# Designing an Antibody Against a Trm112 Family Protein

The target is a bacterial protein of the Trm112 family, or possibly one domain of it. The site combines loops with neighbouring strands and helices, and it offers acidic, basic and hydrophobic side chains.

Target sequence: MERVDPELVEILVCPKTRENVELASVEIVEKINQAISAKRIRNVDDQPVTEALQDGLIRDDGKIIYPIRDCIPVMLIGEGIPMDQLD

Starting antibody Fv: VH: EVKLDETGGGLVQPGRPMKLSCVASGFPFDSATMNWVRQSPEKGLEWVAQIYIDGDDPETYYSDSVKGRFTISRDDSKSSVYLQMNNLRAEDMGIYYCTSKFRYTYYWGQGTLVTVSA VL: DVVMTQTPLSLPVSLGDQASISCRSSQSLKNYNGNDMLHWYLQKPGQSPKLLIYKASTRASGVPDRFSGSGSGTDFTLKISRVEAEDLGVYFCSQTLDHPYTFGGGTKLEIK

This is the structural model for those sequences.
């Protein structure tokens, strides 16, 4: 499976705040996926996140991550995943 | 070329209000998080307030020392950010900077002096 | 609040010397993505602060390569490999991990 285009990541921004996003580390994606499998993750729309992330785009402040599915960034406000759920 | 122009500072008596303005140019203002930061000899640099872009209800944050007395606001149609300061105290004296984060760059204005004196 | 402690308060140097400034935070500055949300500024006399280094080690645009940032977590260092007259002023570290954002007390770089 192809990975997301790095040049596309450089031009993407948070749909809510317009802050930069960057590709999340493998470690962070693994932590989120462990929490998803434990049913501890809800998105901004308060919907359970049930599908593991292949990749993610984390906002520059580190506070929200947007899923990448099939190498396509899901840049919708409601699909954002608050990172404080990992505490 | 990015430019942040603060105005509205001056001499004010304790307990009185003052409003600062900052006009921005040279970047897409509707894509920038805006802050006020003040500087005094006693306390150095202190972050005061922040406003995110969020349509009609932007998120705002305040330092504890100004919470309840100061209000940050923005008008994207005028590329402007404001700081309404109520019940000013001697501790609020200093140079107030308008700052912007756009992408990875932090920009600062030249500051406006607020003097609080009886 | 995250307390930022800079040392030294004053750093006298000769032109051409290496200078090293320390910043220590009361808690880790790493965000969830592993970036250190620590930034360095220079304030020249009569001017507002100007960004030198962001996220601990990345030089801002136009900053000469004689400036370098290092460190992680709670301990950070700004180095100037060969001090020039234009480098004089007060250096500040700051953190943007959590509100309230906080600054170090500053380090004055001055010529002996």
């Amino acid at each position: 499976m192809e990975r997301v285009d790095p040049e596309l990541v450089e031009i993407l921004v948070c749909p809510k705040t317009r802050e930069n996003v960057e590709l999340a580390s493998v470690e962070i994606v693994e932590k989120i996926n462990q929490a998803i499998s434990a049913k501890r993750i809800r998105n901004v729309d308060d919907q359970p996140v049930t599908e593991a992330l292949q990749d993610g785009l984390i906002r520059d402040d580190g506070k929200i991550i947007y899923p990448i599915r099939d190498c396509i960034p899901v840049m919708l406000i409601g699909e954002g995943i608050p990172m404080d759920q990992l505490d | 070329e990015v430019k942040l122009d603060e105005t509205g500072g001056g001499l004010v008596q304790p307990g009185r209000p003052m409003k600062l303005s900052c006009v921005a140019s040279g970047f897409p203002f509707d894509s920038a998080t805006m802050n006020w930061v003040r500087q005094s000899p006693e306390k150095g640099l202190e972050w005061v307030a922040q406003i995110y872009i969020d349509g009609d209800d932007p998120e705002t944050y305040y330092s504890d020392s100004v919470k309840g007395r100061f209000t940050i606001s923005r008008d994207d149609s005028k590329s402007s950010v404001y700081l309404q300061m109520n019940n000013l105290r001697a501790e609020d004296m200093g140079i107030y900077y308008c700052t912007s984060k756009f992408r990875y760059t932090y920009y600062w204005g030249q500051g406006t002096l607020v003097t609080v004196s009886a | 609040d995250v307390v930022m402690t800079q040392t030294p308060l004053s750093l006298p140097v000769s032109l051409g010397d290496q200078a090293s400034i320390s910043c220590r935070s009361s808690q880790s500055l790493k965000n969830y993505n592993g970036n250190d949300m620590l930034h360095w500024y220079l304030q020249k006399p009569g001017q507002s602060p100007k960004l030198l280094i962001y996220k601990a080690s990345t030089r801002a645009s136009g900053v000469p390569d004689r400036f370098s940032g290092s460190g992680s977590g709670t301990d950070f260092t700004l180095k100037i490999s060969r001090v020039e007259a234009e480098d004089l002023g007060v250096y500040f570290c700051s953190q943007t991990l959590d509100h309230p954002y906080t600054f170090g007390g500053g380090t004055k770089l001055e010529i002996k």

Numbering runs sequentially along each chain. All structures and binding effects here are computed predictions, not experimental findings.

At the start, the heavy chain meets target Lys16, Thr17, Arg18 and Asn20. Light CDR-L1 reaches from target Glu22 to Asp87, while heavy Lys101 and light Lys55 form salt bridges with target Asp60.

## 1. Heavy Y104V + light Y32R

Problem: What is the expected affinity change for this variant?

Solution: A decrease. Heavy Tyr104 rests against target Asn20 and Asp60. Light Tyr32 touches target Gly62, Met83 and Asp84 and hydrogen-bonds to Asp87. The variant cannot be placed reliably. Lost aromatic packing is a plausible cause, but either replacement could be responsible, and both are dropped.

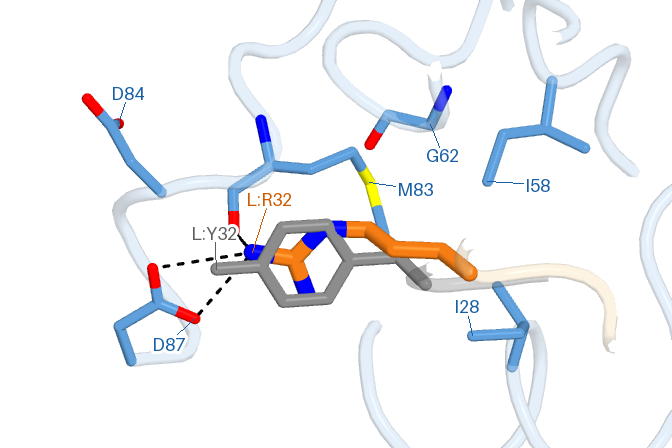
Light Y32R is shown with the old side chain gray, the new one orange, and target residues including Met83 and Asp87 blue. Here and below, any dashes link polar atoms that lie close in one sampled model; the text follows the consensus of the predictions, so the two can differ.

## 2. Heavy R103T

Problem: True or false: compared with the running best, heavy R103T changes predicted binding very little.

Solution: False; it deteriorates. Heavy Arg103, in CDR-H3, lies against target Asn20. Threonine may be too short to preserve that contact, although no dependable structure shows this. Arginine stays.

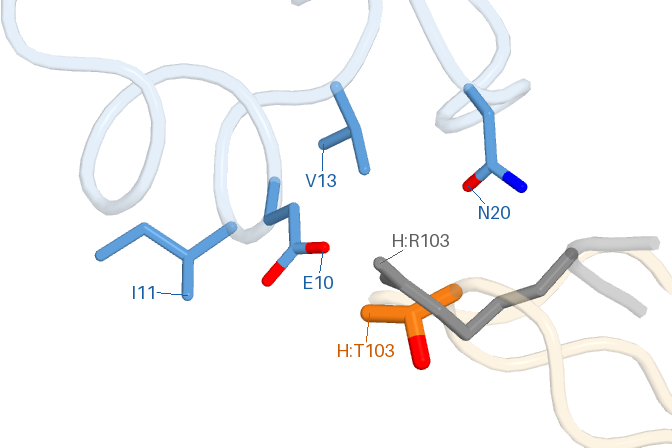
Heavy R103T is shown near target Glu10 and Asn20.

## 3. Light N35H

Problem: Tell me plainly whether light N35H helps or harms modelled binding.

Solution: Neither, really. Light Asn35, in CDR-L1, already hydrogen-bonds to target Glu22. Histidine keeps that bond and adds packing against the same residue, apparently an even trade. The starting design remains the running best.

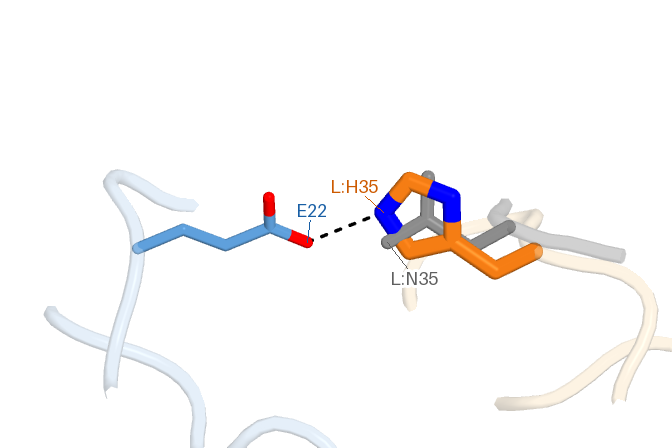
Light N35H is shown beside target Glu22.

## 4. Heavy R103L

Problem: Pick the word for this variant's predicted binding: stronger or weaker?

Solution: Weaker, so it is discarded. Its placement is uncertain, but the result suggests that hydrophobic bulk cannot substitute for arginine's long, charged side chain beside the polar target Asn20.

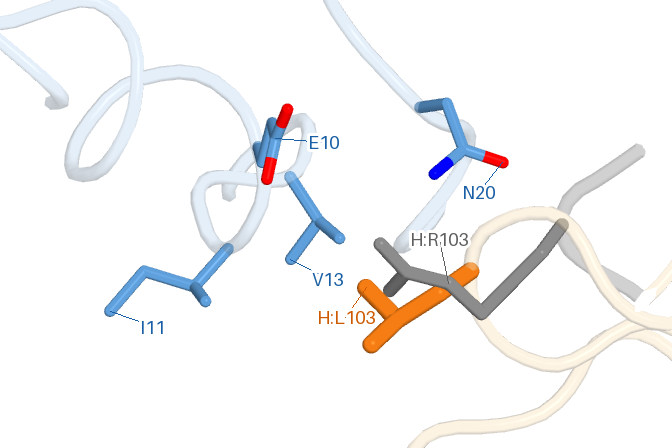
Heavy R103L is shown with target Glu10, Ile11, Val13 and Asn20.

## 5. Heavy D54Y + heavy R103K

Problem: How is affinity expected to change with this pair?

Solution: It falls. Heavy Asp54, in CDR-H2, touches target Lys16, and tyrosine removes a complementary charge. Lysine at heavy position 103 stays positive but lacks arginine's broad hydrogen-bonding tip. No trustworthy complex emerges, and the effects cannot be separated. Neither replacement is kept.

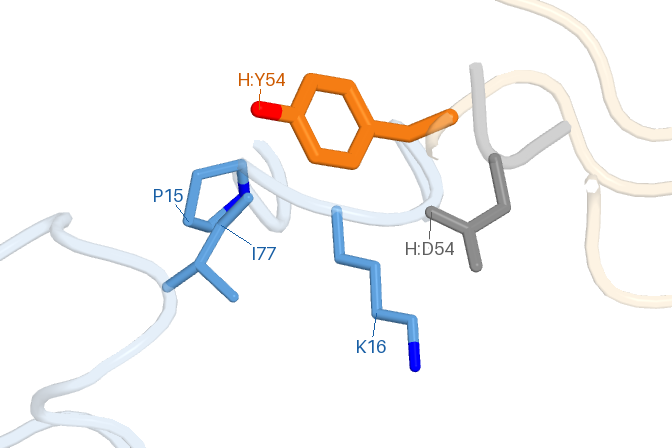
Heavy D54Y is shown near target Pro15, Lys16 and Ile77.

## 6. Heavy D54Y + heavy Y104D

Problem: True or false: this pair leaves computed binding nearly unchanged.

Solution: False; it worsens. An aspartate replaces the ring that lay against target Asn20 and Asp60, so charge repulsion is possible. However, the new geometry is unresolved, and heavy D54Y could also contribute. The running best stands.

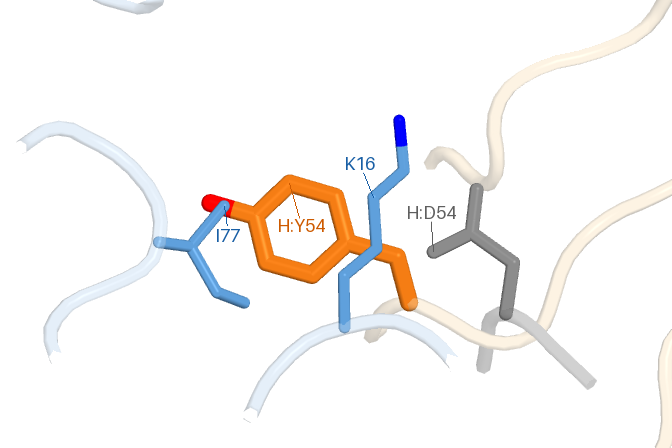
Heavy D54Y is shown with target Lys16 and Ile77.

## 7. Light Y32K

Problem: Does light Y32K help or harm predicted binding?

Solution: It harms it. Lysine might seem suited to target Asp84 and Asp87, yet the model finds no convincing arrangement. Tyrosine probably fits because it both packs against target Met83 and hydrogen-bonds to Asp87. It is retained.

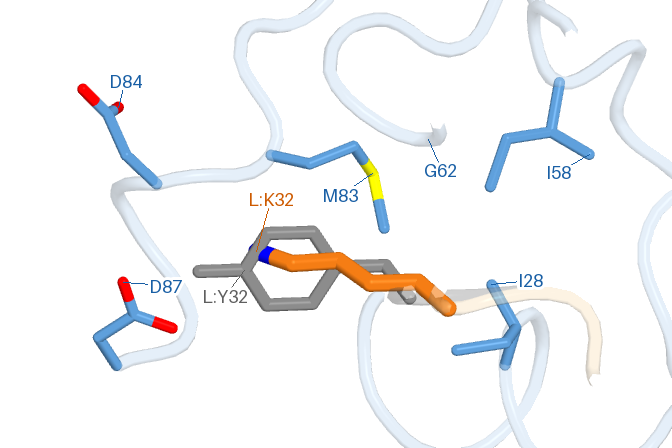
Light Y32K is shown near target Met83, Asp84 and Asp87.

## 8. Heavy Y104R + light N31I

Problem: Is this variant's modelled binding stronger or weaker?

Solution: Stronger, and it becomes the running best. Heavy Arg104 keeps tyrosine's contact with target Asn20, leaves Asp60 and forms a salt bridge with Glu10. Light Ile31 gives up asparagine's hydrogen bond to the target Asp60 backbone and lies against Asp61 as well as Gly62.

Elsewhere, light Tyr32 gains contact with target Leu86, light Met37 meets target Asp61, and light Tyr54 hydrogen-bonds to target Asp60. Heavy Asp54 loses touch with target Lys16. The new charge pair is an attractive explanation, but neither replacement can take sole credit.

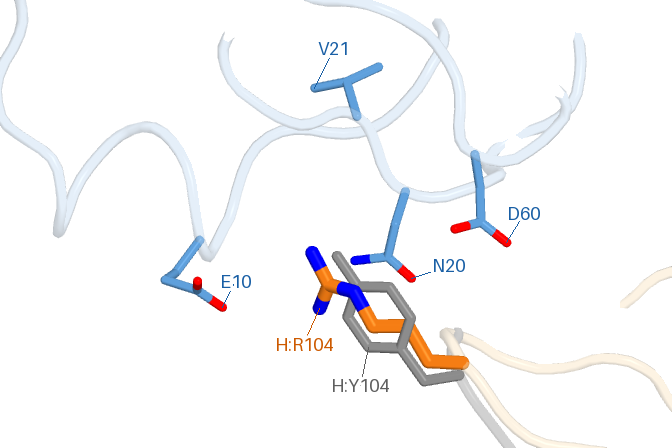
Heavy Y104R is shown with target Glu10, Asn20 and Asp60.

## 9. Heavy R104L

Problem: What affinity change is expected from heavy R104L?

Solution: A large decrease. Leucine cannot form arginine's salt bridge with target Glu10, and the variant has no reliable bound structure. This supports a role for positive charge here, and arginine stays.

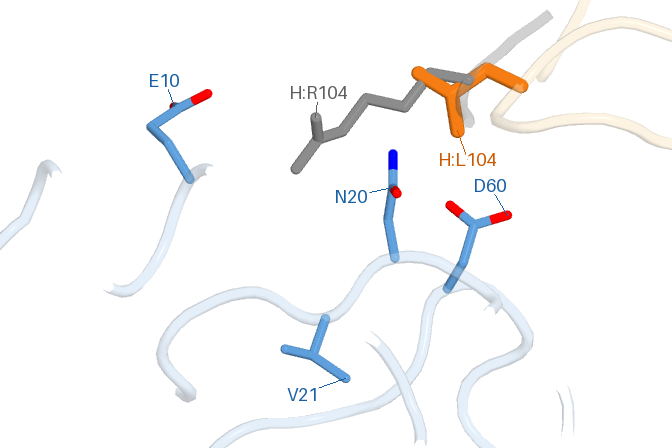
Heavy R104L is shown with target Glu10, Asn20 and Asp60.

## 10. Light Y32W + light K55R

Problem: True or false: these replacements make little difference to predicted binding.

Solution: False; it declines. Light Trp32 keeps contact with target Met83 and Leu86, trades Ile28 for Lys31 and loses the hydrogen bond to Asp87. Light Arg55, in CDR-L2, forms salt bridges with target Glu22 and Asp60 but loses lysine's packing and backbone hydrogen bond at Asp60.

Heavy Lys101 also parts from target Asp60, heavy Arg103 from target Asn20, and light Asn33 from the target Leu23 backbone. The larger side chains may unsettle their neighbours. Both are dropped.

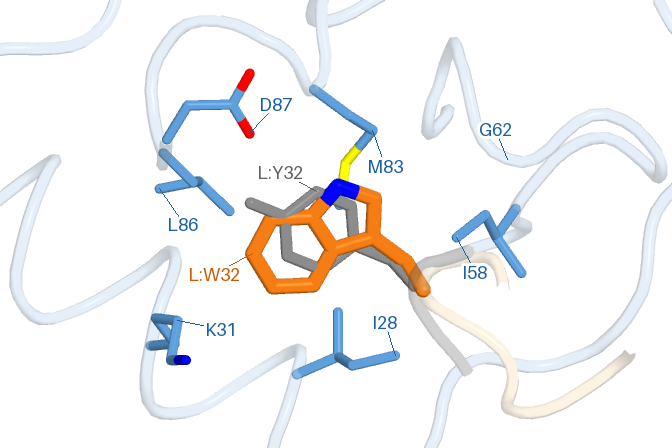
Light Y32W is shown near target Ile28, Lys31, Met83, Leu86 and Asp87.

## 11. Heavy K101A

Problem: Plainly, does heavy K101A help or harm computed binding?

Solution: It harms it greatly. Heavy Lys101, in CDR-H3, pairs with target Glu19 and Asp60. The variant's position is uncertain, but alanine has neither the charge nor the reach for those salt bridges, which likely explains the loss. Lysine stays.

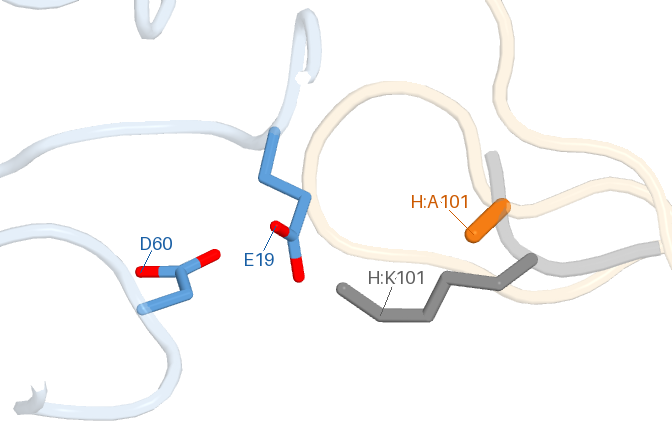
Heavy K101A is shown with target Glu19 and Asp60.

## 12. Light N35H

Problem: On the current running best, is predicted binding with light N35H stronger or weaker?

Solution: Stronger, and the replacement is carried forward. In this background light Asn35 only grazes target Glu22, whereas histidine hydrogen-bonds to it and packs against it. In variant 3, asparagine already made that bond. Histidine seems to help now because it restores a weakened contact.

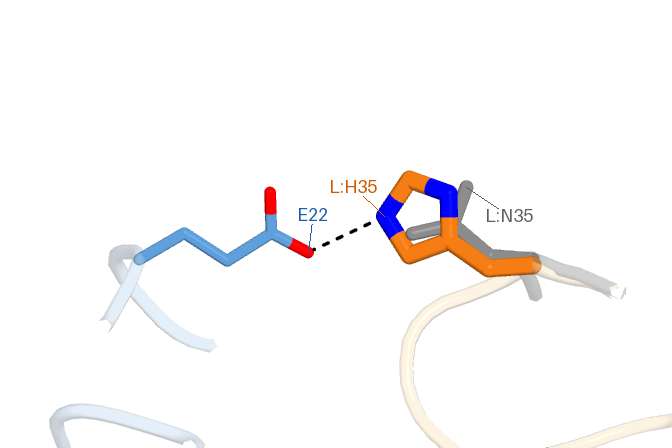
Light N35H is shown beside target Glu22.

## 13. Light Y32E + light N33S

Problem: What is the expected affinity change for this pair?

Solution: A large decrease. Light Tyr32 sits against target Ile28, Met83 and Leu86 and bonds to Asp87. Light Asn33 hydrogen-bonds to target Glu22 and the Leu23 and Ser25 backbone, and touches Ala24 and Ile58.

Glutamate would bring negative charge to a hydrophobic patch with an acidic edge, and serine may fall short of asparagine's partners. With no credible bound arrangement, both explanations remain inferences. Neither replacement is kept.

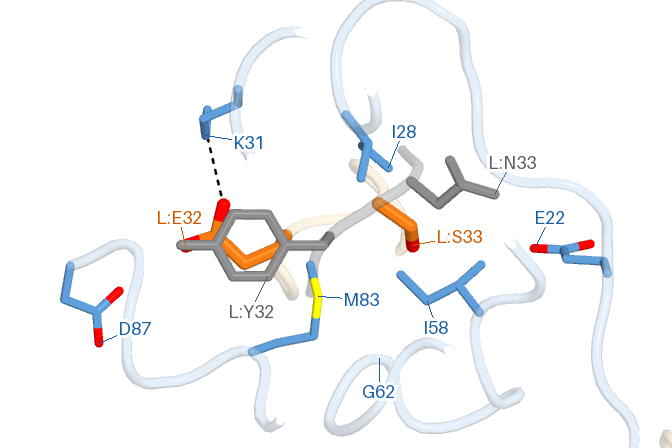
Light Y32E + light N33S is shown near target Glu22, Ile28, Met83 and Asp87.

## 14. Heavy Y52K + light D36S

Problem: True or false: this pair changes modelled binding very little.

Solution: True. Neither position, in CDR-H2 and CDR-L1 respectively, touches the target consistently before or after. Heavy Asp30 gains a salt bridge with target Arg18, and the contacts do not explain why this brings no clear benefit. The running best stands.

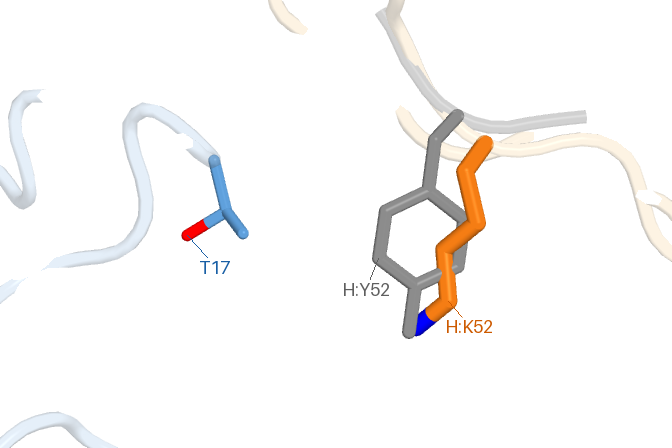
Heavy Y52K is shown near target Thr17.

## 15. Heavy T105S + light D36S

Problem: Tell me whether this pair helps or harms predicted binding.

Solution: Neither, really. Heavy Thr105, in CDR-H3, and light Asp36 make no lasting target contact, and nor do the serines, which probably explains the indifference. The pair is not adopted.

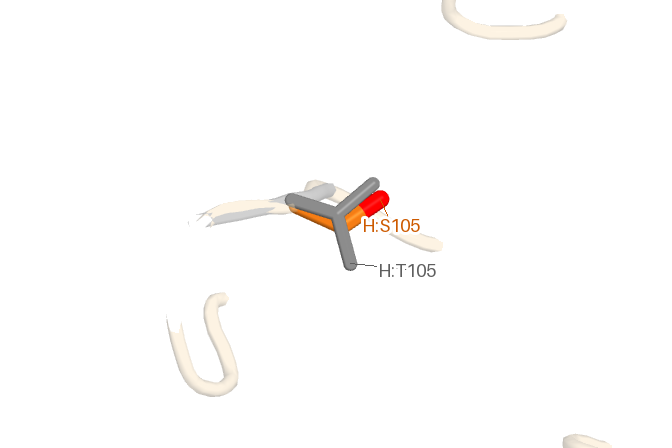
Heavy T105S is shown with no target residue close enough to draw.

## What the target wants

The overall best is variant 12, carrying heavy Y104R + light N31I + light N35H. It is predicted to bind far better than the start, with moderate confidence in the modelled interface.

Final sequences: VH: EVKLDETGGGLVQPGRPMKLSCVASGFPFDSATMNWVRQSPEKGLEWVAQIYIDGDDPETYYSDSVKGRFTISRDDSKSSVYLQMNNLRAEDMGIYYCTSKFRRTYYWGQGTLVTVSA VL: DVVMTQTPLSLPVSLGDQASISCRSSQSLKIYNGHDMLHWYLQKPGQSPKLLIYKASTRASGVPDRFSGSGSGTDFTLKISRVEAEDLGVYFCSQTLDHPYTFGGGTKLEIK

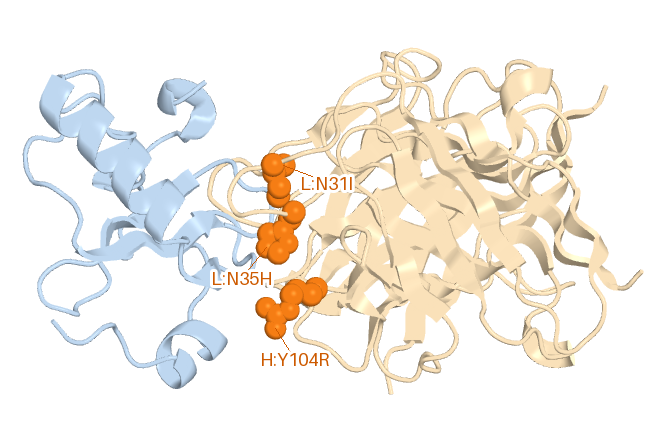
The whole complex is shown with the target pale blue, the binder pale orange, and side chains that differ from the start as orange spheres.

The predictions favor long, positive side chains facing the target's acids: heavy Lys101 at target Glu19 and Asp60, heavy Arg104 at target Glu10, and light Lys55 at target Asp60, which light Tyr54 also hydrogen-bonds. They favor arginine at heavy position 103 too, where it touches target Asn20 and bonds to the Glu10 backbone.

In CDR-L1, they favor side chains that combine packing with hydrogen bonding: light Tyr32 between the target's hydrophobic patch and Asp87, light Asn33 along the target backbone, and light His35 at target Glu22. Light Ile31 fits against target Asp61 and Gly62, although its contribution, like those of light Asn33 and Lys55, is never isolated.

The predictions argue against removing the CDR-H3 positive charges or putting a charge at light position 32. Even chemically similar replacements deserve caution at these contacts, while the changes tried at non-contacting positions offer little.